The binder covered a largely helical surface of a DUF1232 domain-containing protein from Mesonia. This surface combined hydrophobic side chains near the target's N-terminus, a serine-rich loop, a segment with neighboring aspartates and several lysines. Effects on binding were assessed computationally, and all structures and outcomes described here were predicted rather than measured.

Target sequence: MNFLEKLKHITEDFVKEKSQQVKSTDLDTTVQEADVIEEKISSSSVLDKYVEIVKVMISMLRDYKNGFYKKVPWFTIGAVVFSLLYILNPLDIVPDFIPVLGYIDDVTVLGFALKFIETDIHNYLDWKLDGE

Starting binder, a nanobody of 124 residues: DVQLVESGGGLVQAGGSLRLSCAASGFTLSDYLMYWGRQAPGKGREWVSGIFPSRGNTAYASSVKGRFTISRDNAKNTLYLQMNNLKPEDTALYYCARVDIEKLVSDSDDPEHWGQGTQVTVSS

This is the structural model for those sequences.
Amino acid sequence: MNFLEKLKHITEDFVKEKSQQVKSTDLDTTVQEADVIEEKISSSSVLDKYVEIVKVMISMLRDYKNGFYKKVPWFTIGAVVFSLLYILNPLDIVPDFIPVLGYIDDVTVLGFALKFIETDIHNYLDWKLDGE
Amino acid sequence: DVQLVESGGGLVQAGGSLRLSCAASGFTLSDYLMYWGRQAPGKGREWVSGIFPSRGNTAYASSVKGRFTISRDNAKNTLYLQMNNLKPEDTALYYCARVDIEKLVSDSDDPEHWGQGTQVTVSS
């Protein structure tokens, strides 16, 4: 298995595992820290291209938390919450990192999270635009 | 155009040190996952060390951990590999590579760009 295949496999498993461990208190924290998360993304030369999709992710979390949009699996909420909290505090959230590869960076975590939730984000946008 | 040019290889005695350089052009080095790999004669390619974009966290293969240090100089757009306590088994062609994370995530063709490499030979 070459390096890229190993990185991909490890990151996918990591994101899936951590997404399943997300709790409702993590959702609350993410919504509360939304402005800090957006600021970190906007000020990063690597992450700033994701600002618009991150705003959509935060919008979905708010609509989920408030009960306005529930047609989404908890795994998807978990993936959104995990990836956004990882941007905020990667060292505090990831006690089990891969020793050979060190810490997986926030760009890589966000990318794979978005891959897993792509359909659900599109469904949310369709709902949001029709319900506006 | 994306280019990666390695230098700093050579012949060194076991226990010695070398610093490899990888001059990058056509892109901002700190925006990408960068890594060093090596290929010994008659062996497959082996990943050695990587440095992640933005925050610059680093990772090392177990065979080099504690002996090699990856770093980058963003002002010079150059990646480095400081190699200490070299062993004959470190003899290889060393190359740097750039990884486009978005292409890797999307399973796109060609997520990597490689340099041509610099030879390191460690004599016993």

Residues were numbered sequentially along each chain, not by an antibody scheme. All three of the binder's variable loops (CDR1, CDR2 and CDR3) met the target, as did framework residue Trp47. Each design was made from the running best, initially the starting binder, and compared with it.

The first design carried Val105Tyr in CDR3. The valine had rested against target Gly111, Phe112 and Lys115, with its backbone hydrogen-bonded to Lys115. The substitution was predicted to be about neutral with respect to affinity and was not kept. The tyrosine retained Gly111 and Phe112 and formed a hydrogen bond to target Tyr50, but it no longer engaged Lys115, and binder Arg55 and Glu102 each lost a hydrogen bond. The site apparently had room for a ring, with gains and losses roughly cancelling.

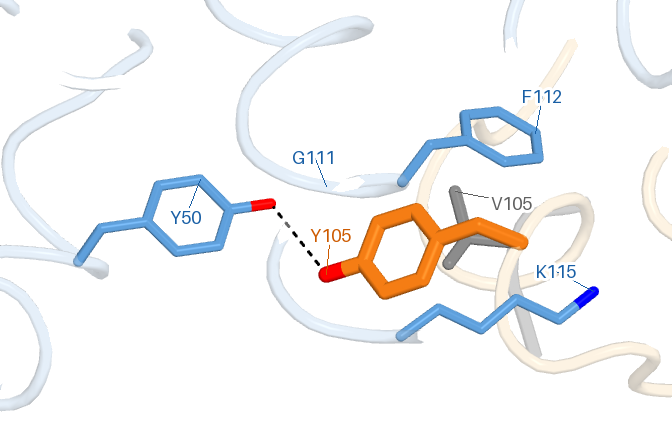
Val105Tyr is shown with the old side chain in gray, the new one in orange, and target Tyr50, Gly111, Phe112 and Lys115 in blue. The close-ups each come from a single predicted structure, whose polar contacts are dashed; the text follows the consensus of the predictions, so the two can differ.

Glu102Ile replaced a CDR3 glutamate that had formed a salt bridge with target Lys49 and a hydrogen bond to Tyr50. The modelled binder was about on par with the running best, which stayed in place. The isoleucine lay against Tyr50 and binder Ile101 reached target Val107, while binder Arg55 lost its salt bridge with target Asp106. Nonpolar packing may have compensated for the missing polar interactions.

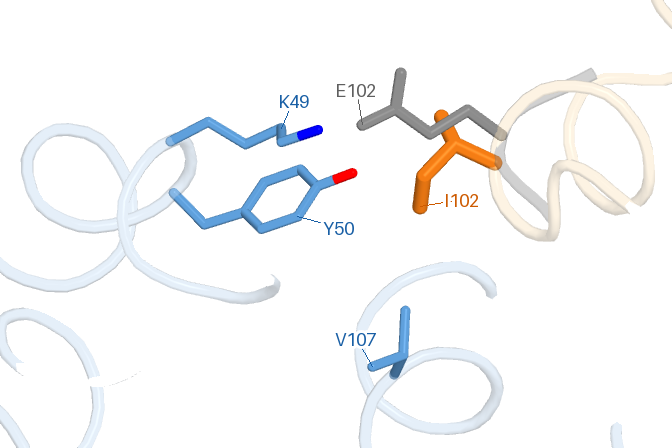
Glu102Ile is shown beside target Lys49, Tyr50 and Val107.

Val105Glu put an acid where the valine had met target Gly111, Phe112 and Lys115. With this swap, recognition of the target was expected to deteriorate sharply, and the valine stayed. The variant could not be placed reliably on the target. Since valine and tyrosine had both been accepted, a plausible cause was the cost of stripping water from a carboxylate beside Phe112, despite the nearby lysine.

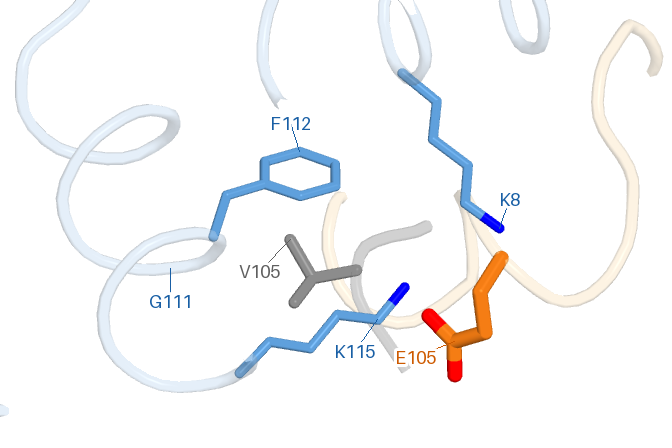
Val105Glu is laid onto the earlier design's pose, with target Lys8, Gly111, Phe112 and Lys115.

Leu104Tyr enlarged a CDR3 residue that had nestled against target Leu4 and Leu7. The swap was predicted to disfavor complex formation and was dropped. The tyrosine kept both leucines and reached Lys8, but contacts rearranged elsewhere, and the losses included that between binder Tyr35 and target Phe3. The larger, more polar ring may have fitted the N-terminal helix only at its neighbors' expense.

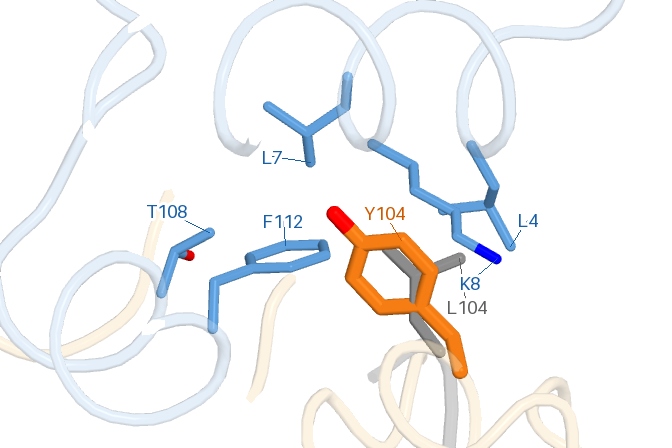
Leu104Tyr appears among target Leu4, Leu7, Lys8, Thr108 and Phe112.

Ala59Met lengthened a CDR2 side chain that had touched target Leu101. The variant's computed binding paralleled that of the running best, so the alanine remained. The methionine met target Phe3 and Tyr103 instead, while binder Pro53 lost target Val46 and binder Pro111 lost target Leu4. The added reach seemed to redistribute hydrophobic contact without a net benefit.

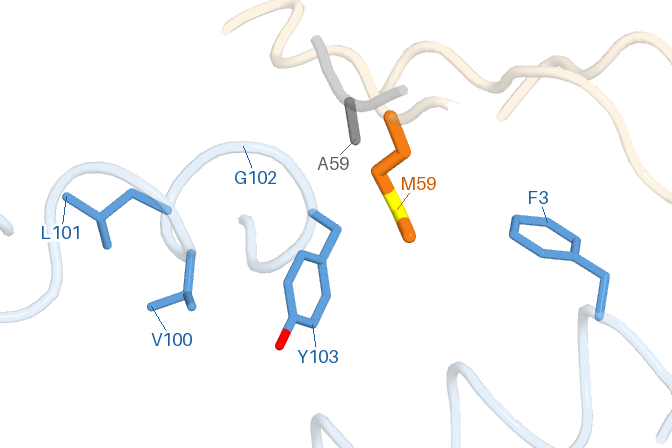
Ala59Met is shown with target Phe3, Val100, Leu101, Gly102 and Tyr103.

Arg55Lys exchanged one basic residue for another in CDR2. The arginine had formed a salt bridge with target Asp106, hydrogen-bonded to the backbone of Ile87 and leaned on Pro90, although it lay close to the similarly charged Lys40. For this variant, the predicted strength of binding persisted, and the running best was unchanged. The lysine only grazed Pro90. The contacts did not explain why giving up so much cost so little, though relief of the repulsion from Lys40 may have contributed.

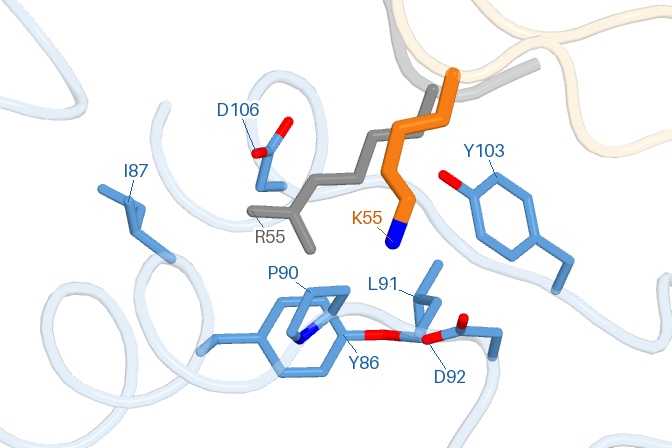
Arg55Lys is shown near target residues including Tyr86, Ile87, Pro90 and Asp106.

Glu112Leu removed a charge from a CDR3 residue that had lain against target Leu4. The substitution greatly reduced predicted affinity and was discarded. No dependable model of the complex emerged. Leucine would ordinarily suit a leucine partner, so the glutamate probably contributed something beyond that contact.

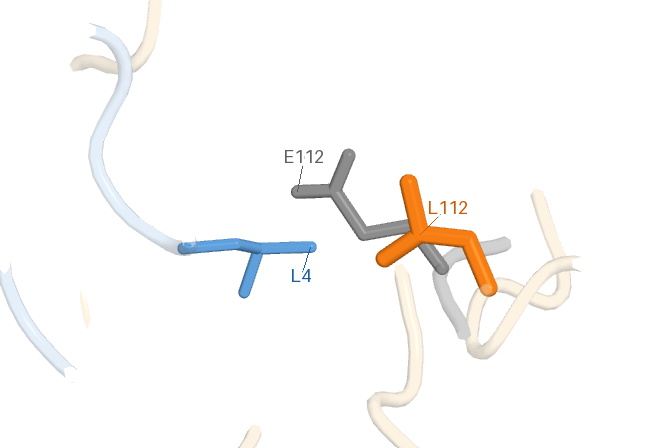
Glu112Leu is shown next to target Leu4.

Glu112Trp placed a large aromatic ring at the same position, where the glutamate had adjoined target Leu4. This binder was predicted to be far looser than the running best and was not kept. Its placement on the target was uncertain. Bulk could have been a problem, but would not readily account for the similar result with leucine.

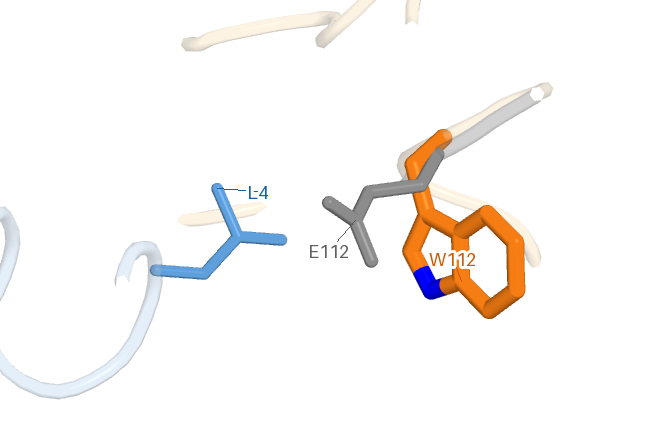
Glu112Trp is laid onto the earlier design's pose beside target Leu4.

Glu112Arg reversed the charge beside target Leu4 while keeping a long, polar side chain. With arginine there, recognition was expected to deteriorate severely, and the glutamate was retained. Again no reliable bound arrangement was found. Aliphatic, aromatic and basic replacements had all removed the carboxylate, which might have supported the shape of CDR3 or complemented the target's lysines at a distance. The contact with Leu4 could not establish either explanation.

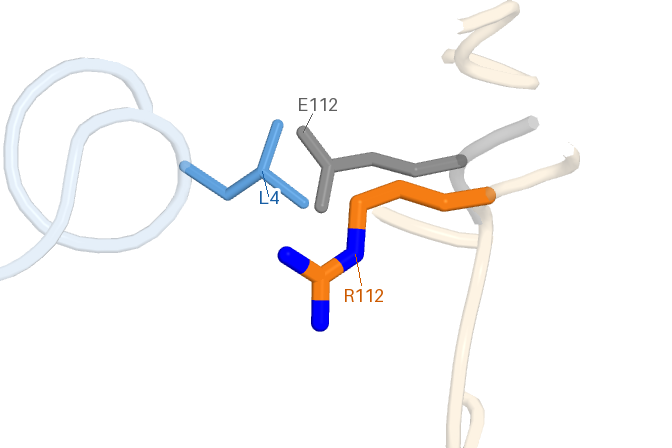
Glu112Arg is drawn with target Leu4.

Asp31Asn converted a CDR1 acid, hydrogen-bonded to target Ser45, into an amide of nearly the same shape. The swap was predicted to favor complex formation, and this design became the running best. The asparagine kept the bond to Ser45. Elsewhere, binder Asn57 traded contact with target Tyr103 for a hydrogen bond to the Gly102 backbone, binder Ala59 met Tyr103, and binder Ile101 met target Val107, while binder Pro111 left target Leu4. A neutral amide may have supplied the same hydrogen bond at a lower cost of desolvation, although the distant adjustments could also have mattered.

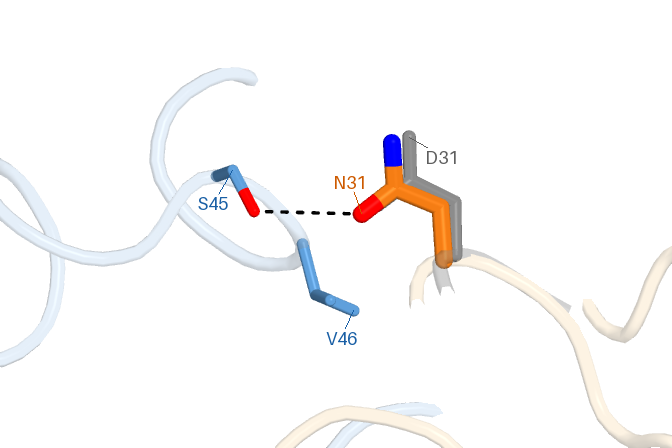
Asp31Asn is shown beside target Ser45 and Val46.

Leu33Phe, made with Asn31 in place, altered a CDR1 residue that had touched target Phe3. In predicted binding, the variant underperformed the running best by a wide margin and was set aside. The phenylalanine still met Phe3, and binder Asn57 lost its hydrogen bond to the target Gly102 backbone. These modest changes did not explain so large a decline, though the rigid ring may have been hard to accommodate.

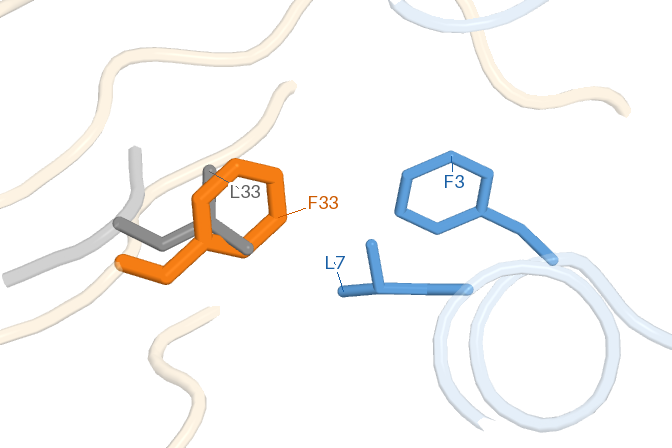
Leu33Phe appears with target Phe3 and Leu7.

Asn31Glu replaced the amide bonded to target Ser45 with an acid longer than the original aspartate. For this variant, the computed strength of binding shrank, and Asn31 was kept. The glutamate made only glancing contact with Ser45 and Val46, while binder Pro53 lost Val46 and binder Leu104 lost target Leu4. Both acids had now fared worse than asparagine, suggesting that this target loop preferred a short, uncharged hydrogen-bonding partner.

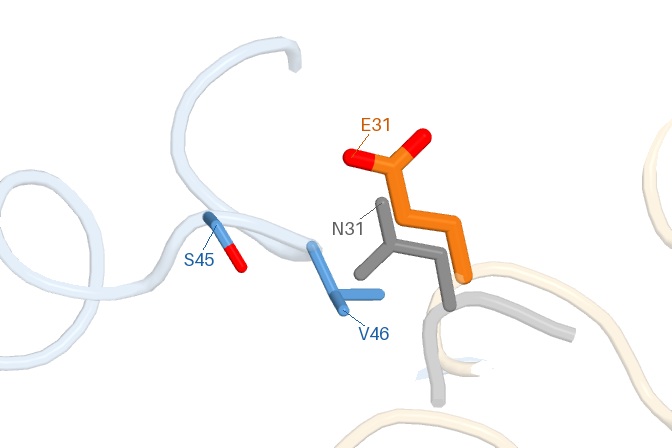
Asn31Glu is drawn with target Ser45 and Val46.

Asn57Tyr changed a CDR2 residue that, in the running best, had hydrogen-bonded to the backbone of target Gly102 and Ile104. The substitution reduced modelled affinity and was not carried forward. The tyrosine lay against target Tyr103 without those bonds, and binder Ile101 lost target Val107 and Thr108. A compact amide was probably a better match for exposed backbone than an aromatic ring.

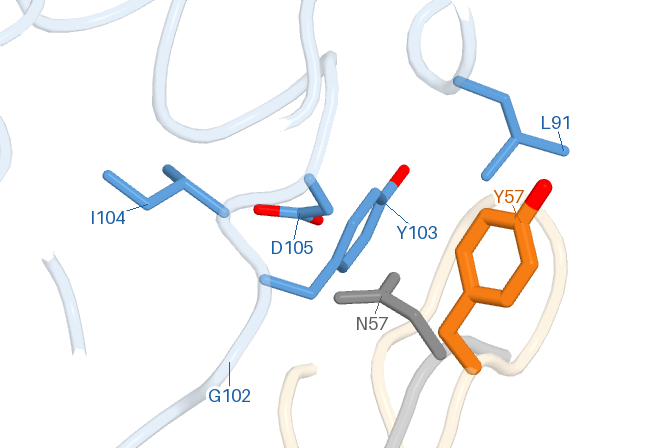
Asn57Tyr is shown with target Leu91, Gly102, Tyr103, Ile104 and Asp105.

Ile101Ala trimmed a CDR3 side chain that had covered target Val107 and Thr108. The resulting binder was predicted to be looser than the running best, so the isoleucine stayed. The alanine reached only Val107, although binder Phe52 and Pro53 gained contact with target Gly102 and Asp105, respectively. The branched side chain presumably filled space against this helix that a methyl group could not.

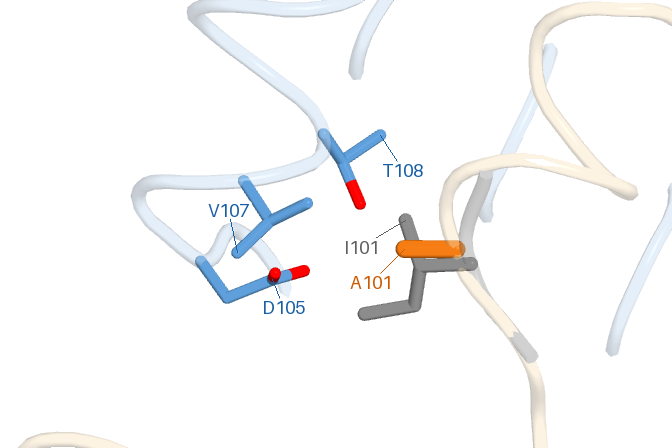
Ile101Ala is shown beside target Asp105, Val107 and Thr108.

Ser54Thr added a methyl group to a CDR2 serine that had hydrogen-bonded to target Asp106 in the running best. With this swap, recognition was expected to improve greatly, and the design became the running best, carrying Asn31 with it. The threonine fitted against target Leu47 and Asp106 and hydrogen-bonded to Asp105 through both its side chain and its backbone. The adjacent binder Pro53 also gained contact with Asp105. Threonine likely suited this mixed site by offering nonpolar surface to the leucine and a hydroxyl to the aspartate, with its branching perhaps steadying both.

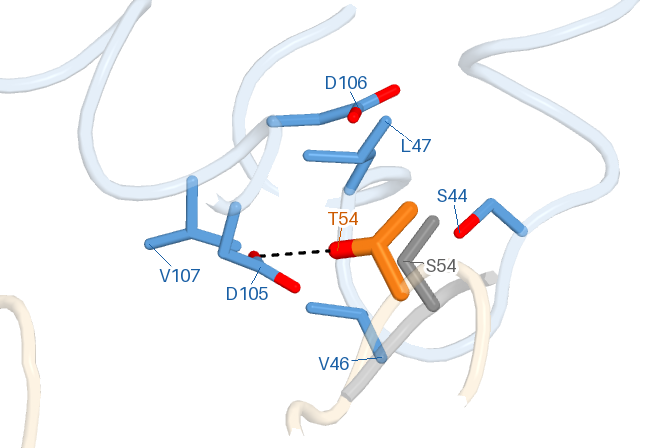
Ser54Thr appears among target Ser44, Val46, Leu47, Asp105, Asp106 and Val107.

Pro53Ala removed the ring of the neighboring CDR2 proline, which had sat against target Val46 and Asp105. The swap was predicted to strongly disfavor complex formation and was dropped. The alanine kept Val46 and made a backbone hydrogen bond to Asp105. Farther away, binder Glu102 lost its packing against target Lys49 and Tyr50, while binder Val105 gained packing against Lys115. Proline's restricted backbone may have held CDR2 in a shape that was worth more than the new bond.

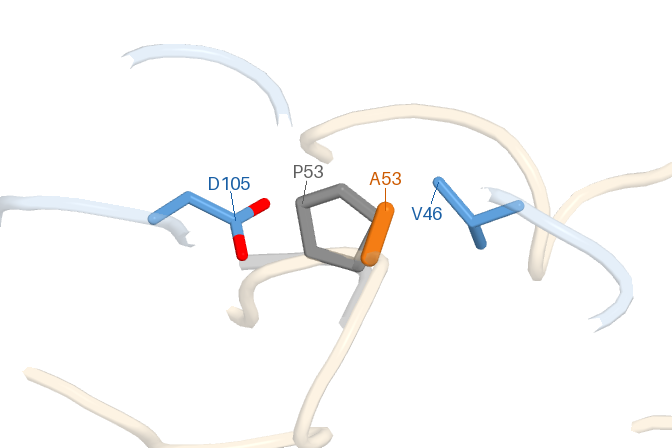
Pro53Ala is shown with target Val46 and Asp105.

Arg55Ile put a branched hydrophobic residue in place of the arginine, which by then had bonded to the backbone of target Tyr86 and Ile87, touched Pro90 and paired with Asp106. The variant's predicted binding fell far short of the running best, and the arginine remained. The binder shifted on the target, bringing the isoleucine against target Lys49 and Tyr50. Binder Trp47, Phe52 and Pro53 lost target Tyr103, Leu7 and Val46, respectively. Because lysine had been tolerated, albeit in an earlier background, length or positive charge seemed more important here than arginine's particular bonds.

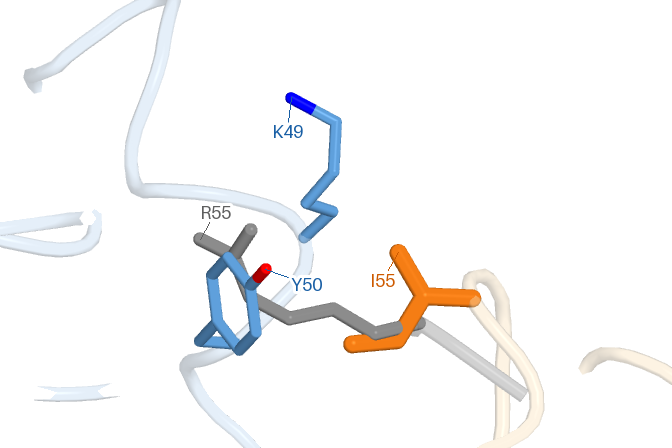
Arg55Ile is shown with target Lys49 and Tyr50, with the old binder laid onto the new pose.

The best design overall was Asp31Asn/Ser54Thr. It was predicted to bind far better than the starting nanobody, and its interface was modelled with confidence.

Final sequence: DVQLVESGGGLVQAGGSLRLSCAASGFTLSNYLMYWGRQAPGKGREWVSGIFPTRGNTAYASSVKGRFTISRDNAKNTLYLQMNNLKPEDTALYYCARVDIEKLVSDSDDPEHWGQGTQVTVSS

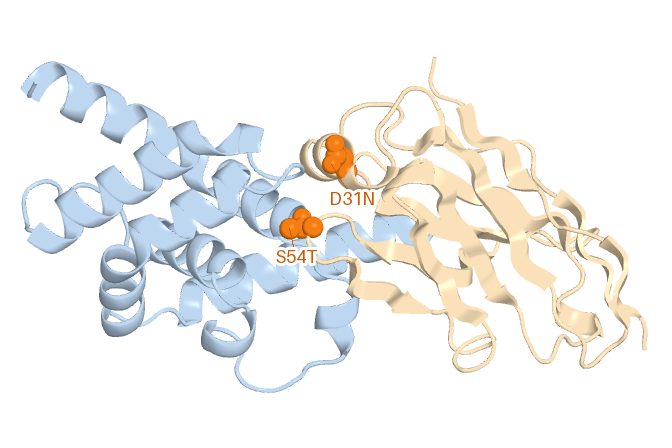
The whole final complex is shown with the target in pale blue, the binder in pale orange, and the side chains changed by Asp31Asn/Ser54Thr as orange spheres.

Taken together, the predictions favored small, well-matched polar side chains against the target's loops. The preferred binder residues were a neutral Asn31 facing target Ser45, Thr54 between target Leu47 and the Asp105 and Asp106 pair, and Asn57 along the target backbone near Gly102. CDR2 also fared best with the rigid Pro53 and a long, basic residue at position 55.

Against the target's helices, the predictions favored medium-sized aliphatic residues at binder positions 33, 101 and 104, together with Glu112, whose role remained unexplained. Position 105 accepted valine or tyrosine, position 102 glutamate or isoleucine, and position 59 alanine or methionine. Binder Tyr35, Trp47 and Phe52 together covered target Phe3, Leu7 and Tyr103, and binder Asp107 paired with target Lys8 and Lys115, but these positions were not varied. The changes to avoid, on the computed evidence, were acids at binder positions 31 and 105, the aromatic replacements tried at 33, 57 and 104, alanine at 53 or 101, isoleucine at 55, and loss of the glutamate at 112.